# Reading an Antibody Interface: Swaps Against a Rap1a-Domain Protein

The surface covered by this antibody was largely helical, with short loops at its edges. It mixed positive and negative side chains with small nonpolar patches and a few aromatic rings, so a binder had to satisfy charge and fill shallow greasy ground together. The target was a Rap1a immunity protein domain-containing protein from unclassified Mesorhizobium. All structures and binding outcomes described here were computed, not measured in an experiment.

Target sequence: MKYIIAVAVVLVSSQASKAAEGTQLLGACRELVGGLHSNNQTKDGINVPNTFTSGLCMGSMEMLQALSQLRFQGESRPALALCVPTEVRTTQYARIVVKYLDAHPEELHQDGSYLAYMALNSAFPCKEAQSAK

The binder was an antibody Fv, a heavy-chain and a light-chain variable domain, each numbered sequentially from its own first residue.

Starting binder sequence: VH: DVQLQESGPSLVKPSQTLSLTCSVTGDSVSSKIWSWIRKFPGNRLEYMGFVNKRGRAYYNPSLKSRISITRDTSKNQYYLDLNSVTTEDTATYYCANFYLSYWGQGTLVTVSA VL: DIVLTQSPATLSVTPGNSVSLSCRASQSIDENVHWYQQKSHESPRLLIKYAQFLESGIPSRFSGSGSGTDFTLSINSVETEDFGMYFCQQDYGLLDTFGGGTKLEIK

Co-folded model of the target and the binder:
């Protein structure tokens, strides 16, 4: 179990590590979220700015969303302890990441994928599923 | 589970410094971002600021010249200092986490001569 | 500054009926709105985060909707323990702001 989580985190980090230090990820995600209001015209959902850096942010958020769906066989608990609800849009992922990184400027030299994971895990902590009923 | 508890004086004279402590149990003060919020008479809530995981504070601009938020990791506490208070600073003061999902019980501070 | 305007200021309801509370933002804040309940002599309690996501432990009679500037908290079949103050809060920027509140009281 630990090795699956560690391997998945390492794979995500290595795919984005060169271009996605915390400062680079923050800049990319700020561009994405800042552009959403000027490009909000598509019938198929939210438009994203057509730039490489906005694409870097969107691709990183889509990877995290995909990883949040992983389950060990026979378990409902997320394998990577990432409990973001499936209805949360990847553009909202980006806003959550921007807010977190803005609050942690001293950490921006760390790996961007690690920081994005921490941001989402902090905004949506995993909790026991049966509190309401 | 995380619990937050405010402590400090309930009465402060005008022009003095209001000083409050938040004691954190069930988590480390250095592992999260922690906030101060106040509620004025009349039910208006004001976000005052936060201290991040490295001890750097960020303040509501309306308070920036008077406010200080600090922490002591060895005591697992963080603090609010508000300088040069007036009667308009009379409020119930809350500590909370960054996401405002855990709140202390609040402490009423009255500023009067 | 992002101003949140809540309406009505006071809402009187007979238990068993349903209500909707409004929060309007002075600019688009996407889905970055959260809803709180505060009863007398208690701390605020988070009900809904990011416009629509029910916090763990909150009864399913509470729901939230909206995006952009207009947000709604709905309570289906109000119960006697639901009376109190309700606040919206935004975290679109780094420093949060709150609405002025809606008091839900027995009719």
């Amino acid at each position: 179990m630990k090795y699956i989580i560690a391997v998945a985190v390492v794979l995500v980090s290595s795919q984005a590590s060169k271009a996605a230090e915390g400062t680079q990820l923050l800049g990319a995600c700020r561009e994405l979220v800042g552009g959403l209001h000027s490009n909000n015209q598509t019938k198929d959902g939210i438009n994203v700015p057509n730039t490489f850096t906005s694409g870097l942010c969107m691709g990183s958020m889509e990877m995290l969303q995909a990883l949040s769906q992983l389950r060990f066989q026979g378990e409902s608990r997320p394998a990577l302890a990432l409990c973001v609800p499936t209805e949360v849009r990847t553009t909202q992922y980006a806003r959550i990441v921007v807010k977190y990184l803005d609050a942690h400027p001293e950490e921006l030299h760390q790996d961007g994928s690690y920081l994005a994971y921490m941001a989402l895990n902090s905004a949506f902590p995993c909790k026991e599923a049966q509190s309401a009923k | 589970d995380v619990q937050l508890q405010e402590s400090g004086p309930s009465l402060v004279k005008p022009s003095q410094t209001l000083s409050l402590t938040c004691s954190v149990t069930g988590d480390s003060v250095s592992s999260k971002i922690w906030s101060w919020i106040r509620k004025f008479p009349g039910n208006r809530l004001e976000y005052m600021g936060f201290v991040n995981k490295r001890g750097r504070a960020y303040y509501n601009p309306s308070l920036k010249s008077r406010i200080s938020i600090t922490r002591d990791t060895s005591k697992n506490q963080y603090y609010l200092d508000l300088n040069s208070v007036t009667t308009e600073d009379t409020a119930t003061y809350y500590c909370a986490n960054f996401y405002l999902s855990y709140w202390g019980q609040g402490t009423l501070v009255t500023v009067s001569a | 500054d992002i101003v949140l305007t809540q309406s009505p200021a006071t809402l009187s309801v007979t238990p068993g009926n349903s209500v909707s509370l409004s929060c309007r933002a002075s600019q688009s804040i996407d889905e970055n709105v959260h809803w709180y309940q505060q009863k007398s002599h208690e701390s605020p309690r988070l009900l809904i985060k990011y416009a629509q996501f029910l916090e763990s432990g909150i009864p399913s009679r509470f729901s939230g909707s909206g995006s952009g500037t207009d947000f709604t908290l709905s309570i289906n079949s109000v119960e006697t323990e639901d009376f109190g103050m309700y606040f919206c809060q935004q975290d679109y920027g780094l420093l949060d702001t709150f609405g002025g509140g809606t008091k839900l009281e027995i009719k």

In the starting model, the heavy-chain lay over target K99, A103, E106 and S122, among others. Its N52 hydrogen-bonded to E106 and to the backbone of A103. The light-chain covered H37, Q92, R95 and K99, with D30 forming a salt bridge to R95 and D96 another to K99. Each mutant below was compared with the baseline, meaning the best design so far.

## Light-chain S28->L

The light-chain S28->L mutant was a better predicted binder than the starting design, and became the baseline. Position 28 is in CDR-L1, at the edge of the interface. S28 had only grazed target H37, whereas L28 packed against it. The larger nonpolar side chain probably covered more of the histidine.

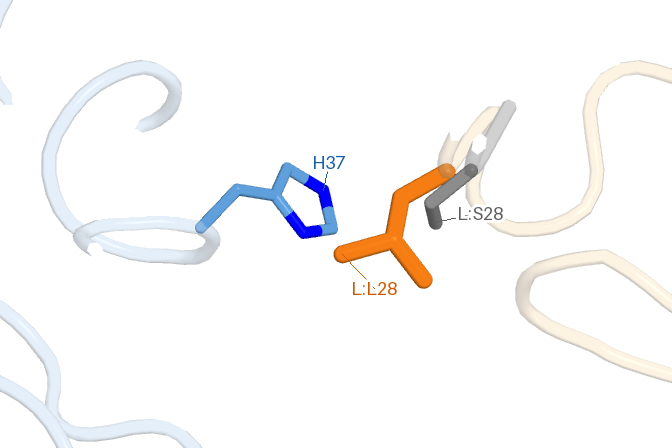
Light-chain S28->L near target H37, with the old side chain gray, the new one orange and the target blue. Each close-up shows one of several predicted models, with close polar atoms joined by dashes; the description keeps to bonds found in a majority of the models.

## Heavy-chain Y99->N with light-chain D30->F and S56->K

This triple mutant, heavy-chain Y99->N with light-chain D30->F and S56->K, was about as good a predicted binder as the baseline, which stayed in place. In CDR-H3, Y99 had packed on target S122 and A123; N99 hydrogen-bonded to S122 instead. In CDR-L1, D30 gave up its hydrogen bond to H37 and its salt bridge to R95, while F30 packed on L36, I46 and R95. In CDR-L2, S56 had packed on K127, but K56 made little contact there, perhaps because like charges repel. Neighboring light-chain E31 picked up a salt bridge to R95. Gains and losses may have offset each other, but the three effects cannot be separated.

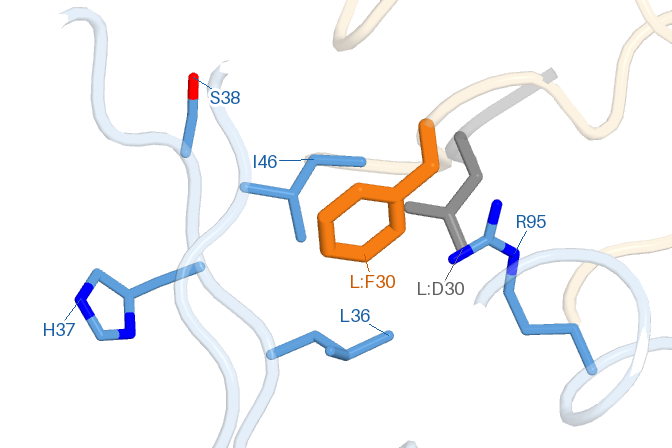
Light-chain D30->F beside target L36, H37, S38, I46 and R95.

## Heavy-chain Y99->W

The heavy-chain Y99->W mutant was a better predicted binder and became the new baseline. Y99 had reached only S122 and A123 on the target. W99 kept both and added packing on I96, K99 and Y100, plus hydrogen bonds to S122 and its backbone. The likely reason is size: a broader aromatic side chain covered more of the helical surface. A few contacts elsewhere were lost, including light-chain Y50 on A123.

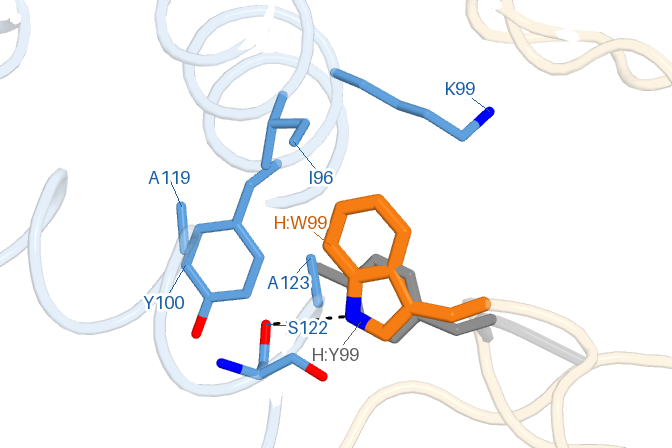
Heavy-chain Y99->W among target I96, K99, Y100, A119, S122 and A123.

## Heavy-chain I33->L and W99->E with light-chain D96->Q

Combining heavy-chain I33->L and W99->E with light-chain D96->Q gave a far poorer predicted binder, so the baseline was unchanged. E99 kept contact with target S122 but lost the packing on I96, K99, Y100 and A123. In CDR-H1, L33 still packed on H104 but no longer on Y100. In CDR-L3, uncharged Q96 could not keep D96's salt bridge to K99, although light-chain D91 formed one. Lost aromatic surface and lost charge pairing both fit the result, but their shares are unknown.

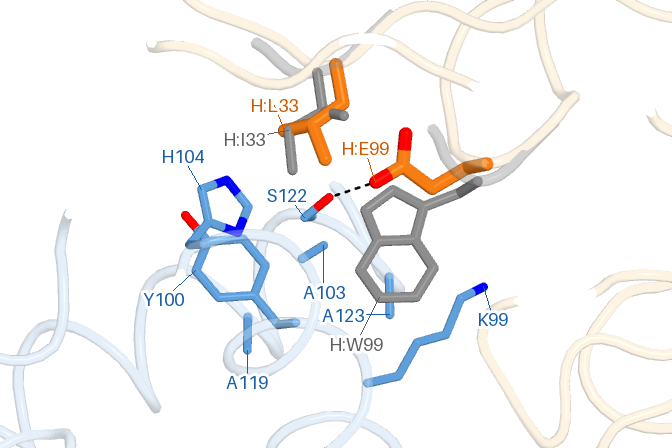
Heavy-chain W99->E and I33->L near target K99, Y100, A103, H104, A119, S122 and A123.

## Heavy-chain F98->W

The heavy-chain F98->W mutant was a far poorer predicted binder, and the baseline stood. This CDR-H3 residue sits next to W99. F98 had packed on target K99 and A103, and W98 touched both and Y100 as well. Its own contacts therefore do not explain the drop. Heavy-chain I33 and W99 both lost their packing on Y100, so the bulkier ring may have disturbed its neighbors.

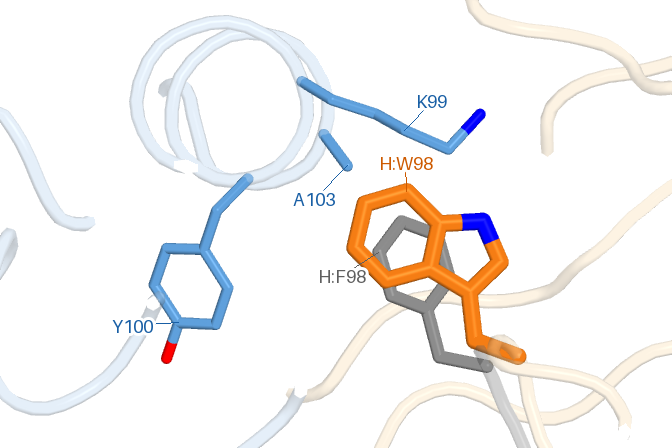
Heavy-chain F98->W beside target K99, Y100 and A103.

## Heavy-chain K53->L and W99->N with light-chain L28->S

The mutant carrying heavy-chain K53->L and W99->N with light-chain L28->S was a far poorer predicted binder and was not carried forward. In the baseline, K53 in CDR-H2 hydrogen-bonded to target Y100 and packed on H104, W99 covered a broad helical patch, and L28 packed on S38. The model could not place this mutant reliably on the target, so no new contacts can be read. Each swap put a baseline contact at risk, and the blame cannot be divided.

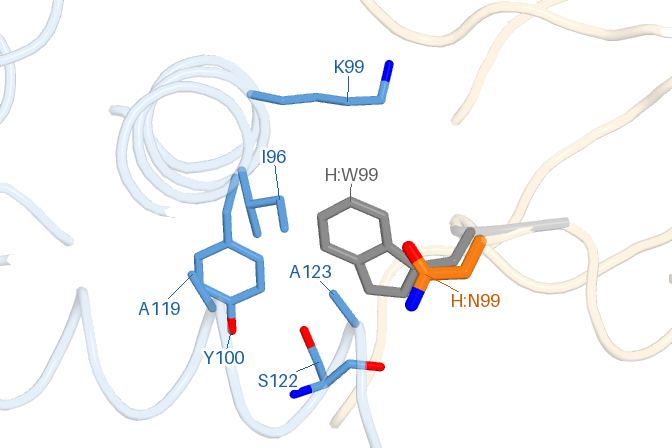
Heavy-chain W99->N laid onto the earlier design's pose, with target I96, K99, Y100, A119, S122 and A123.

## Light-chain G93->S

The light-chain G93->S mutant was an equivalent predicted binder, so the baseline remained. This CDR-L3 residue used its backbone to hydrogen-bond to target K99, and S93 did the same. The added side chain is small and made no listed contact of its own, which fits the lack of change.

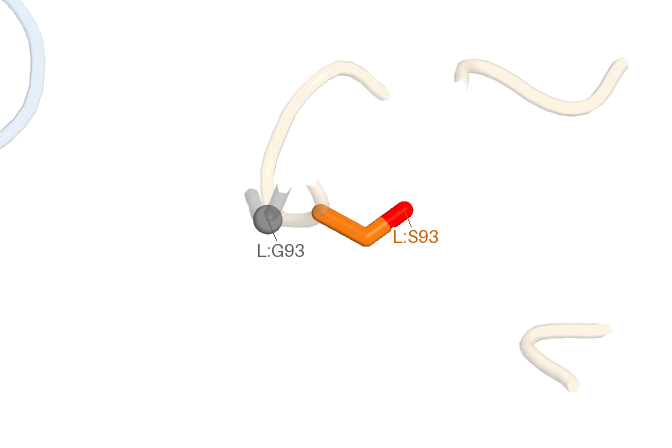
Light-chain G93->S, where no target residue is close enough to be drawn.

## Heavy-chain F98->Y and W99->Y with light-chain L94->I

Together, heavy-chain F98->Y and W99->Y with light-chain L94->I made a poorer predicted binder, and the baseline was kept. Y98 held the same packing on target K99 and A103 that F98 had. Y99 fell back to S122 and A123, losing W99's wider reach and its hydrogen bonds. In CDR-L3, L94 had packed on D102, while I94 only skimmed K99. The smaller ring at 99 may have contributed, but the group hides each swap's share.

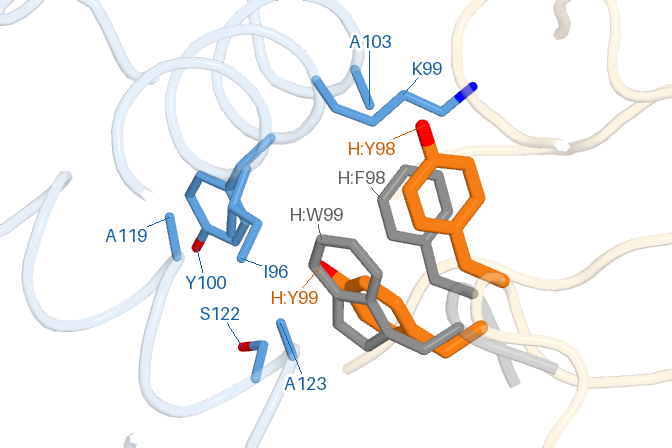
Heavy-chain W99->Y and F98->Y near target I96, K99, Y100, A103, A119, S122 and A123.

## Heavy-chain N52->H

The heavy-chain N52->H mutant was a far poorer predicted binder and left the baseline in place. N52, in CDR-H2, had hydrogen-bonded to target E106 and to the backbone of A103. H52 kept the A103 bond and packed on H104, but lost the one to E106. Nearby, heavy-chain R54 lost its salt bridge to E107 and Y58 its packing on P105. The larger ring probably fit this spot less well than the compact amide.

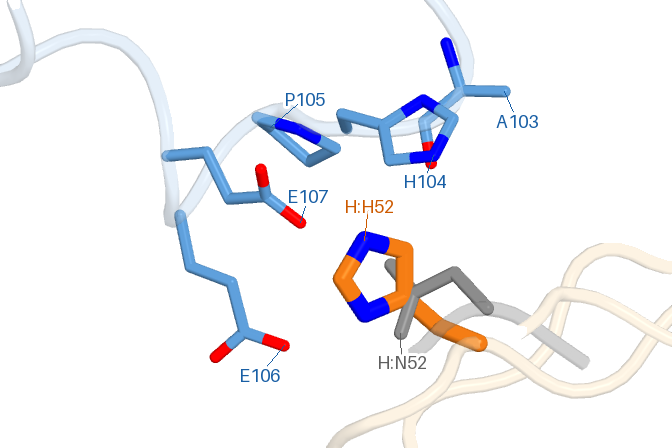
Heavy-chain N52->H beside target A103, H104, P105, E106 and E107.

## Heavy-chain F50->M with light-chain L28->M and D91->Y

The mutant with heavy-chain F50->M and light-chain L28->M and D91->Y was a poorer predicted binder, so the baseline held. M50, in CDR-H2, still packed on target A103, and M28 packed on H37 where L28 had packed on S38. Y91, in CDR-L3, packed on I96 as well as K99. Heavy-chain I33 lost Y100 and light-chain Y50 lost Q92, but the contacts give no clear reason for the decline. One possibility is that removing D91's negative charge near K99 was costly.

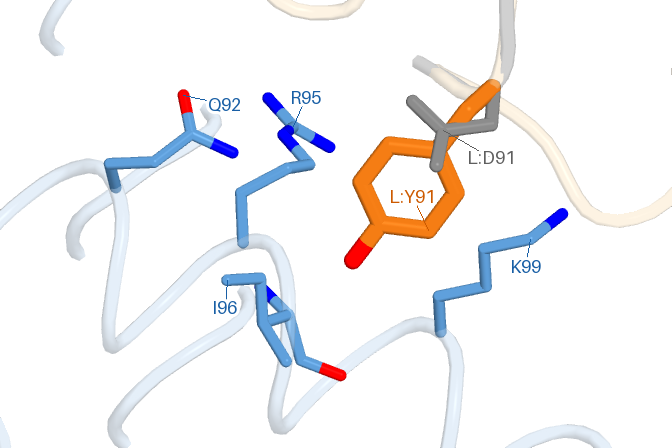
Light-chain D91->Y near target Q92, R95, I96 and K99.

## Light-chain L28->I, L94->V and D96->M

Swapping light-chain L28->I, L94->V and D96->M together produced a far poorer predicted binder, and the baseline did not change. L28 had packed on target S38, L94 on D102, and D96 had formed a salt bridge to K99. The mutant could not be positioned with confidence, so its contacts are unknown. M96 has no charge with which to pair K99, a plausible part of the loss, though the other two swaps may also have mattered.

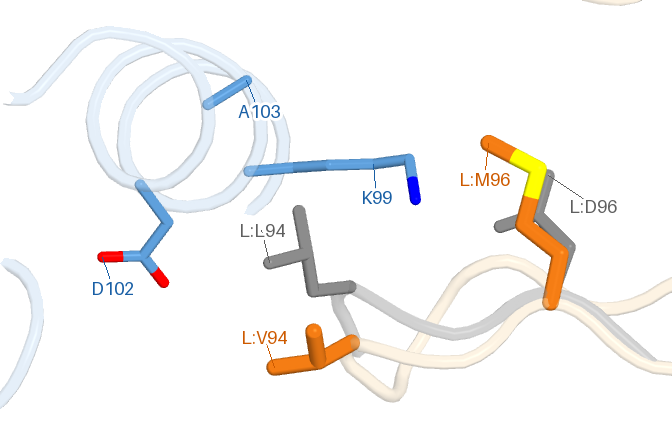
Light-chain L94->V and D96->M laid onto the earlier design's pose, with target K99, D102 and A103.

## Heavy-chain N52->G

The heavy-chain N52->G mutant was a poorer predicted binder and was set aside. With no side chain, G52 lost both of N52's hydrogen bonds, to target E106 and to the backbone of A103, and made no steady contact. The salt bridge from heavy-chain R54 to E107 also disappeared. The missing polar group is the likeliest cause.

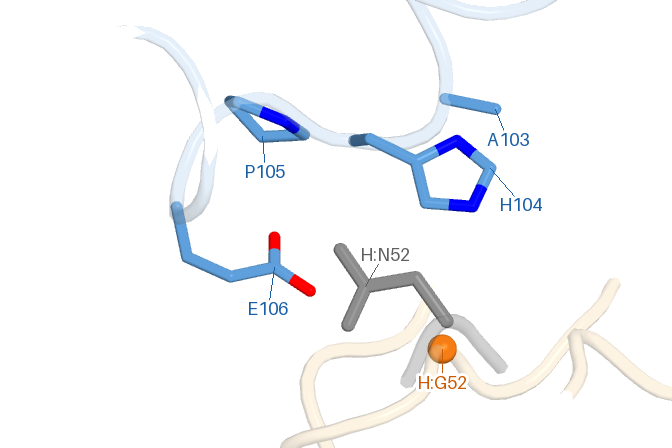
Heavy-chain N52->G near target A103, H104, P105 and E106.

## Light-chain N32->I

The light-chain N32->I mutant was a poorer predicted binder, and the baseline persisted. N32, in CDR-L1, had hydrogen-bonded to target Q92. I32 packed on R95 instead, and nearby D91 gained a salt bridge to K99. Those gains apparently did not make up for placing a nonpolar side chain where a polar partner waited.

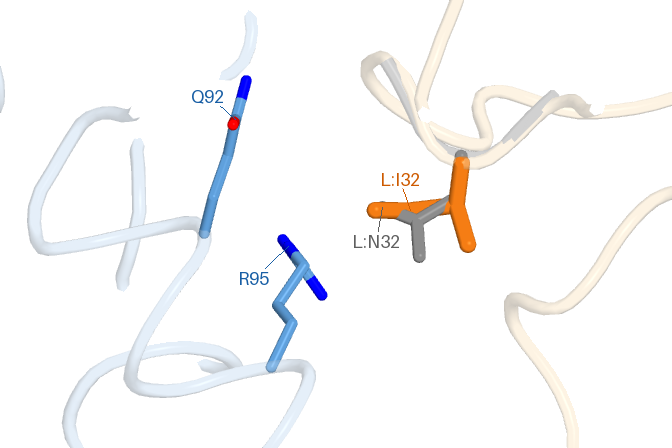
Light-chain N32->I beside target Q92 and R95.

## Light-chain N32->S, Y92->N and G93->N

The triple light-chain mutant N32->S, Y92->N and G93->N was a better predicted binder and became the baseline. S32 preserved the hydrogen bond to target Q92. N92 kept Y92's hydrogen bond to R95 but not its packing there, and N93 kept the backbone hydrogen bond to K99. Light-chain E31 gained a backbone hydrogen bond to Q92, while heavy-chain R56 lost its contacts with E106. Small polar side chains evidently suited this region as a set, but no single swap can be credited.

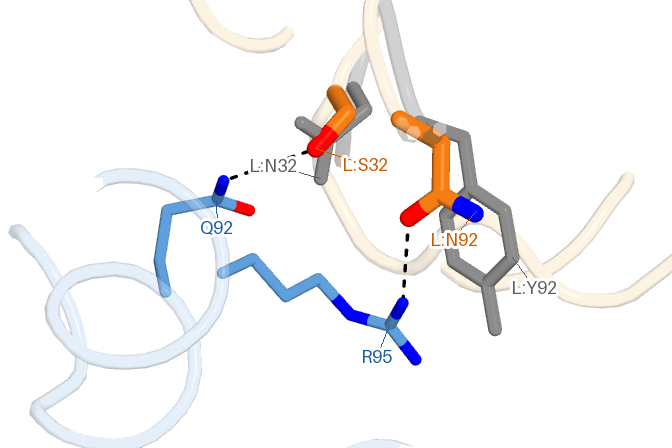
Light-chain N32->S and Y92->N near target Q92 and R95.

## Heavy-chain R54->Y

The heavy-chain R54->Y mutant matched the baseline as a predicted binder, so the baseline was retained. R54, in CDR-H2, had packed on target E106 and E107 and formed a salt bridge to E107. Y54 packed on both, added H104, and hydrogen-bonded to E107. Heavy-chain K53 also formed a salt bridge to E107, which may have made up for the lost charge.

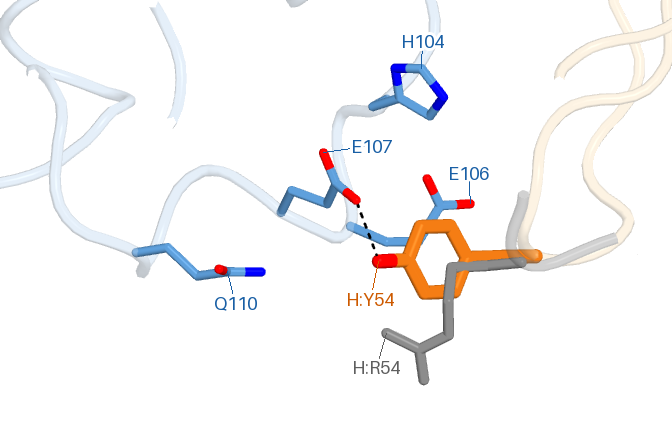
Heavy-chain R54->Y near target H104, E106, E107 and Q110.

## Light-chain E31->L

The light-chain E31->L mutant was on a par with the baseline as a predicted binder, and the baseline was left as it was. E31, in CDR-L1, had formed a salt bridge to target R89. L31 lost it but packed on Q92, and the backbone hydrogen bond to Q92 remained. The new packing may have balanced the lost charge pair.

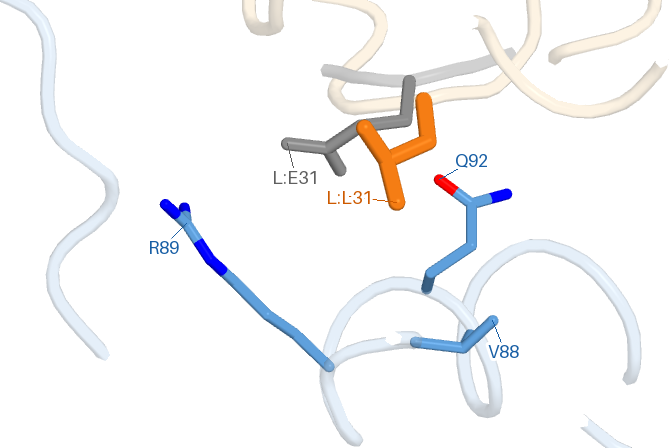
Light-chain E31->L beside target V88, R89 and Q92.

## The best design

The best design carried heavy-chain Y99->W and light-chain S28->L, N32->S, Y92->N and G93->N. It was a far better predicted binder than the starting design.

Final binder sequence: VH: DVQLQESGPSLVKPSQTLSLTCSVTGDSVSSKIWSWIRKFPGNRLEYMGFVNKRGRAYYNPSLKSRISITRDTSKNQYYLDLNSVTTEDTATYYCANFWLSYWGQGTLVTVSA VL: DIVLTQSPATLSVTPGNSVSLSCRASQLIDESVHWYQQKSHESPRLLIKYAQFLESGIPSRFSGSGSGTDFTLSINSVETEDFGMYFCQQDNNLLDTFGGGTKLEIK

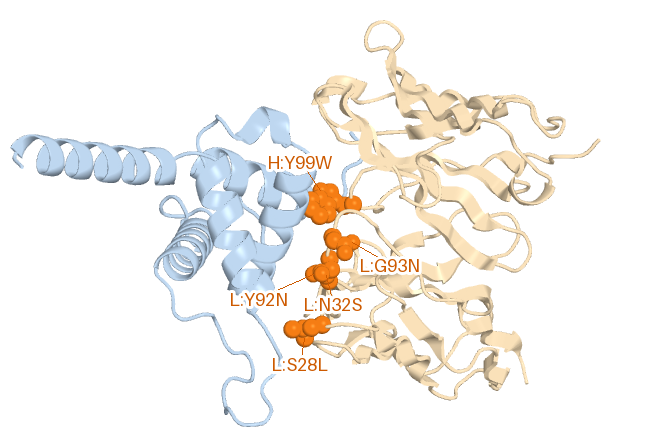
The whole final complex, target pale blue and binder pale orange, with side chains that differ from the start as orange spheres.

## What this target wants from a binder

The predictions favored a broad aromatic side chain at heavy-chain 99, over target I96, K99, Y100, S122 and A123. W beat Y there when tested alone, and the mutants that replaced W all fared worse, though always alongside other swaps. Next to it, F98 was best left alone: W was far poorer by itself, and Y appeared only in a poorer group.

Heavy-chain 52 favored N, which hydrogen-bonded to target E106 and the backbone of A103. Both G and H fared worse alone, so neither an empty site nor a bulky ring is advisable. Heavy-chain 54 was more forgiving, accepting R or Y near E106 and E107.

On the light-chain, L at 28 improved on S beside target H37; its other replacements were tested only in groups that did worse. Position 32 favored a small polar side chain that can hydrogen-bond to Q92, and nonpolar I was poorer. N at 92 and 93 came as part of a successful set, so their separate value is unknown. Position 93 tolerated S, probably because its bond to K99 comes from the backbone. Position 31 accepted E or L.

Keeping negative D96 opposite target K99 looks prudent, since both mutants that removed it were far poorer, but other swaps came with it each time. The broader lesson is to match charge and polarity where the target offers them, spend aromatic bulk where there is helix to cover, and remember that extra contacts alone did not guarantee a better predicted binder.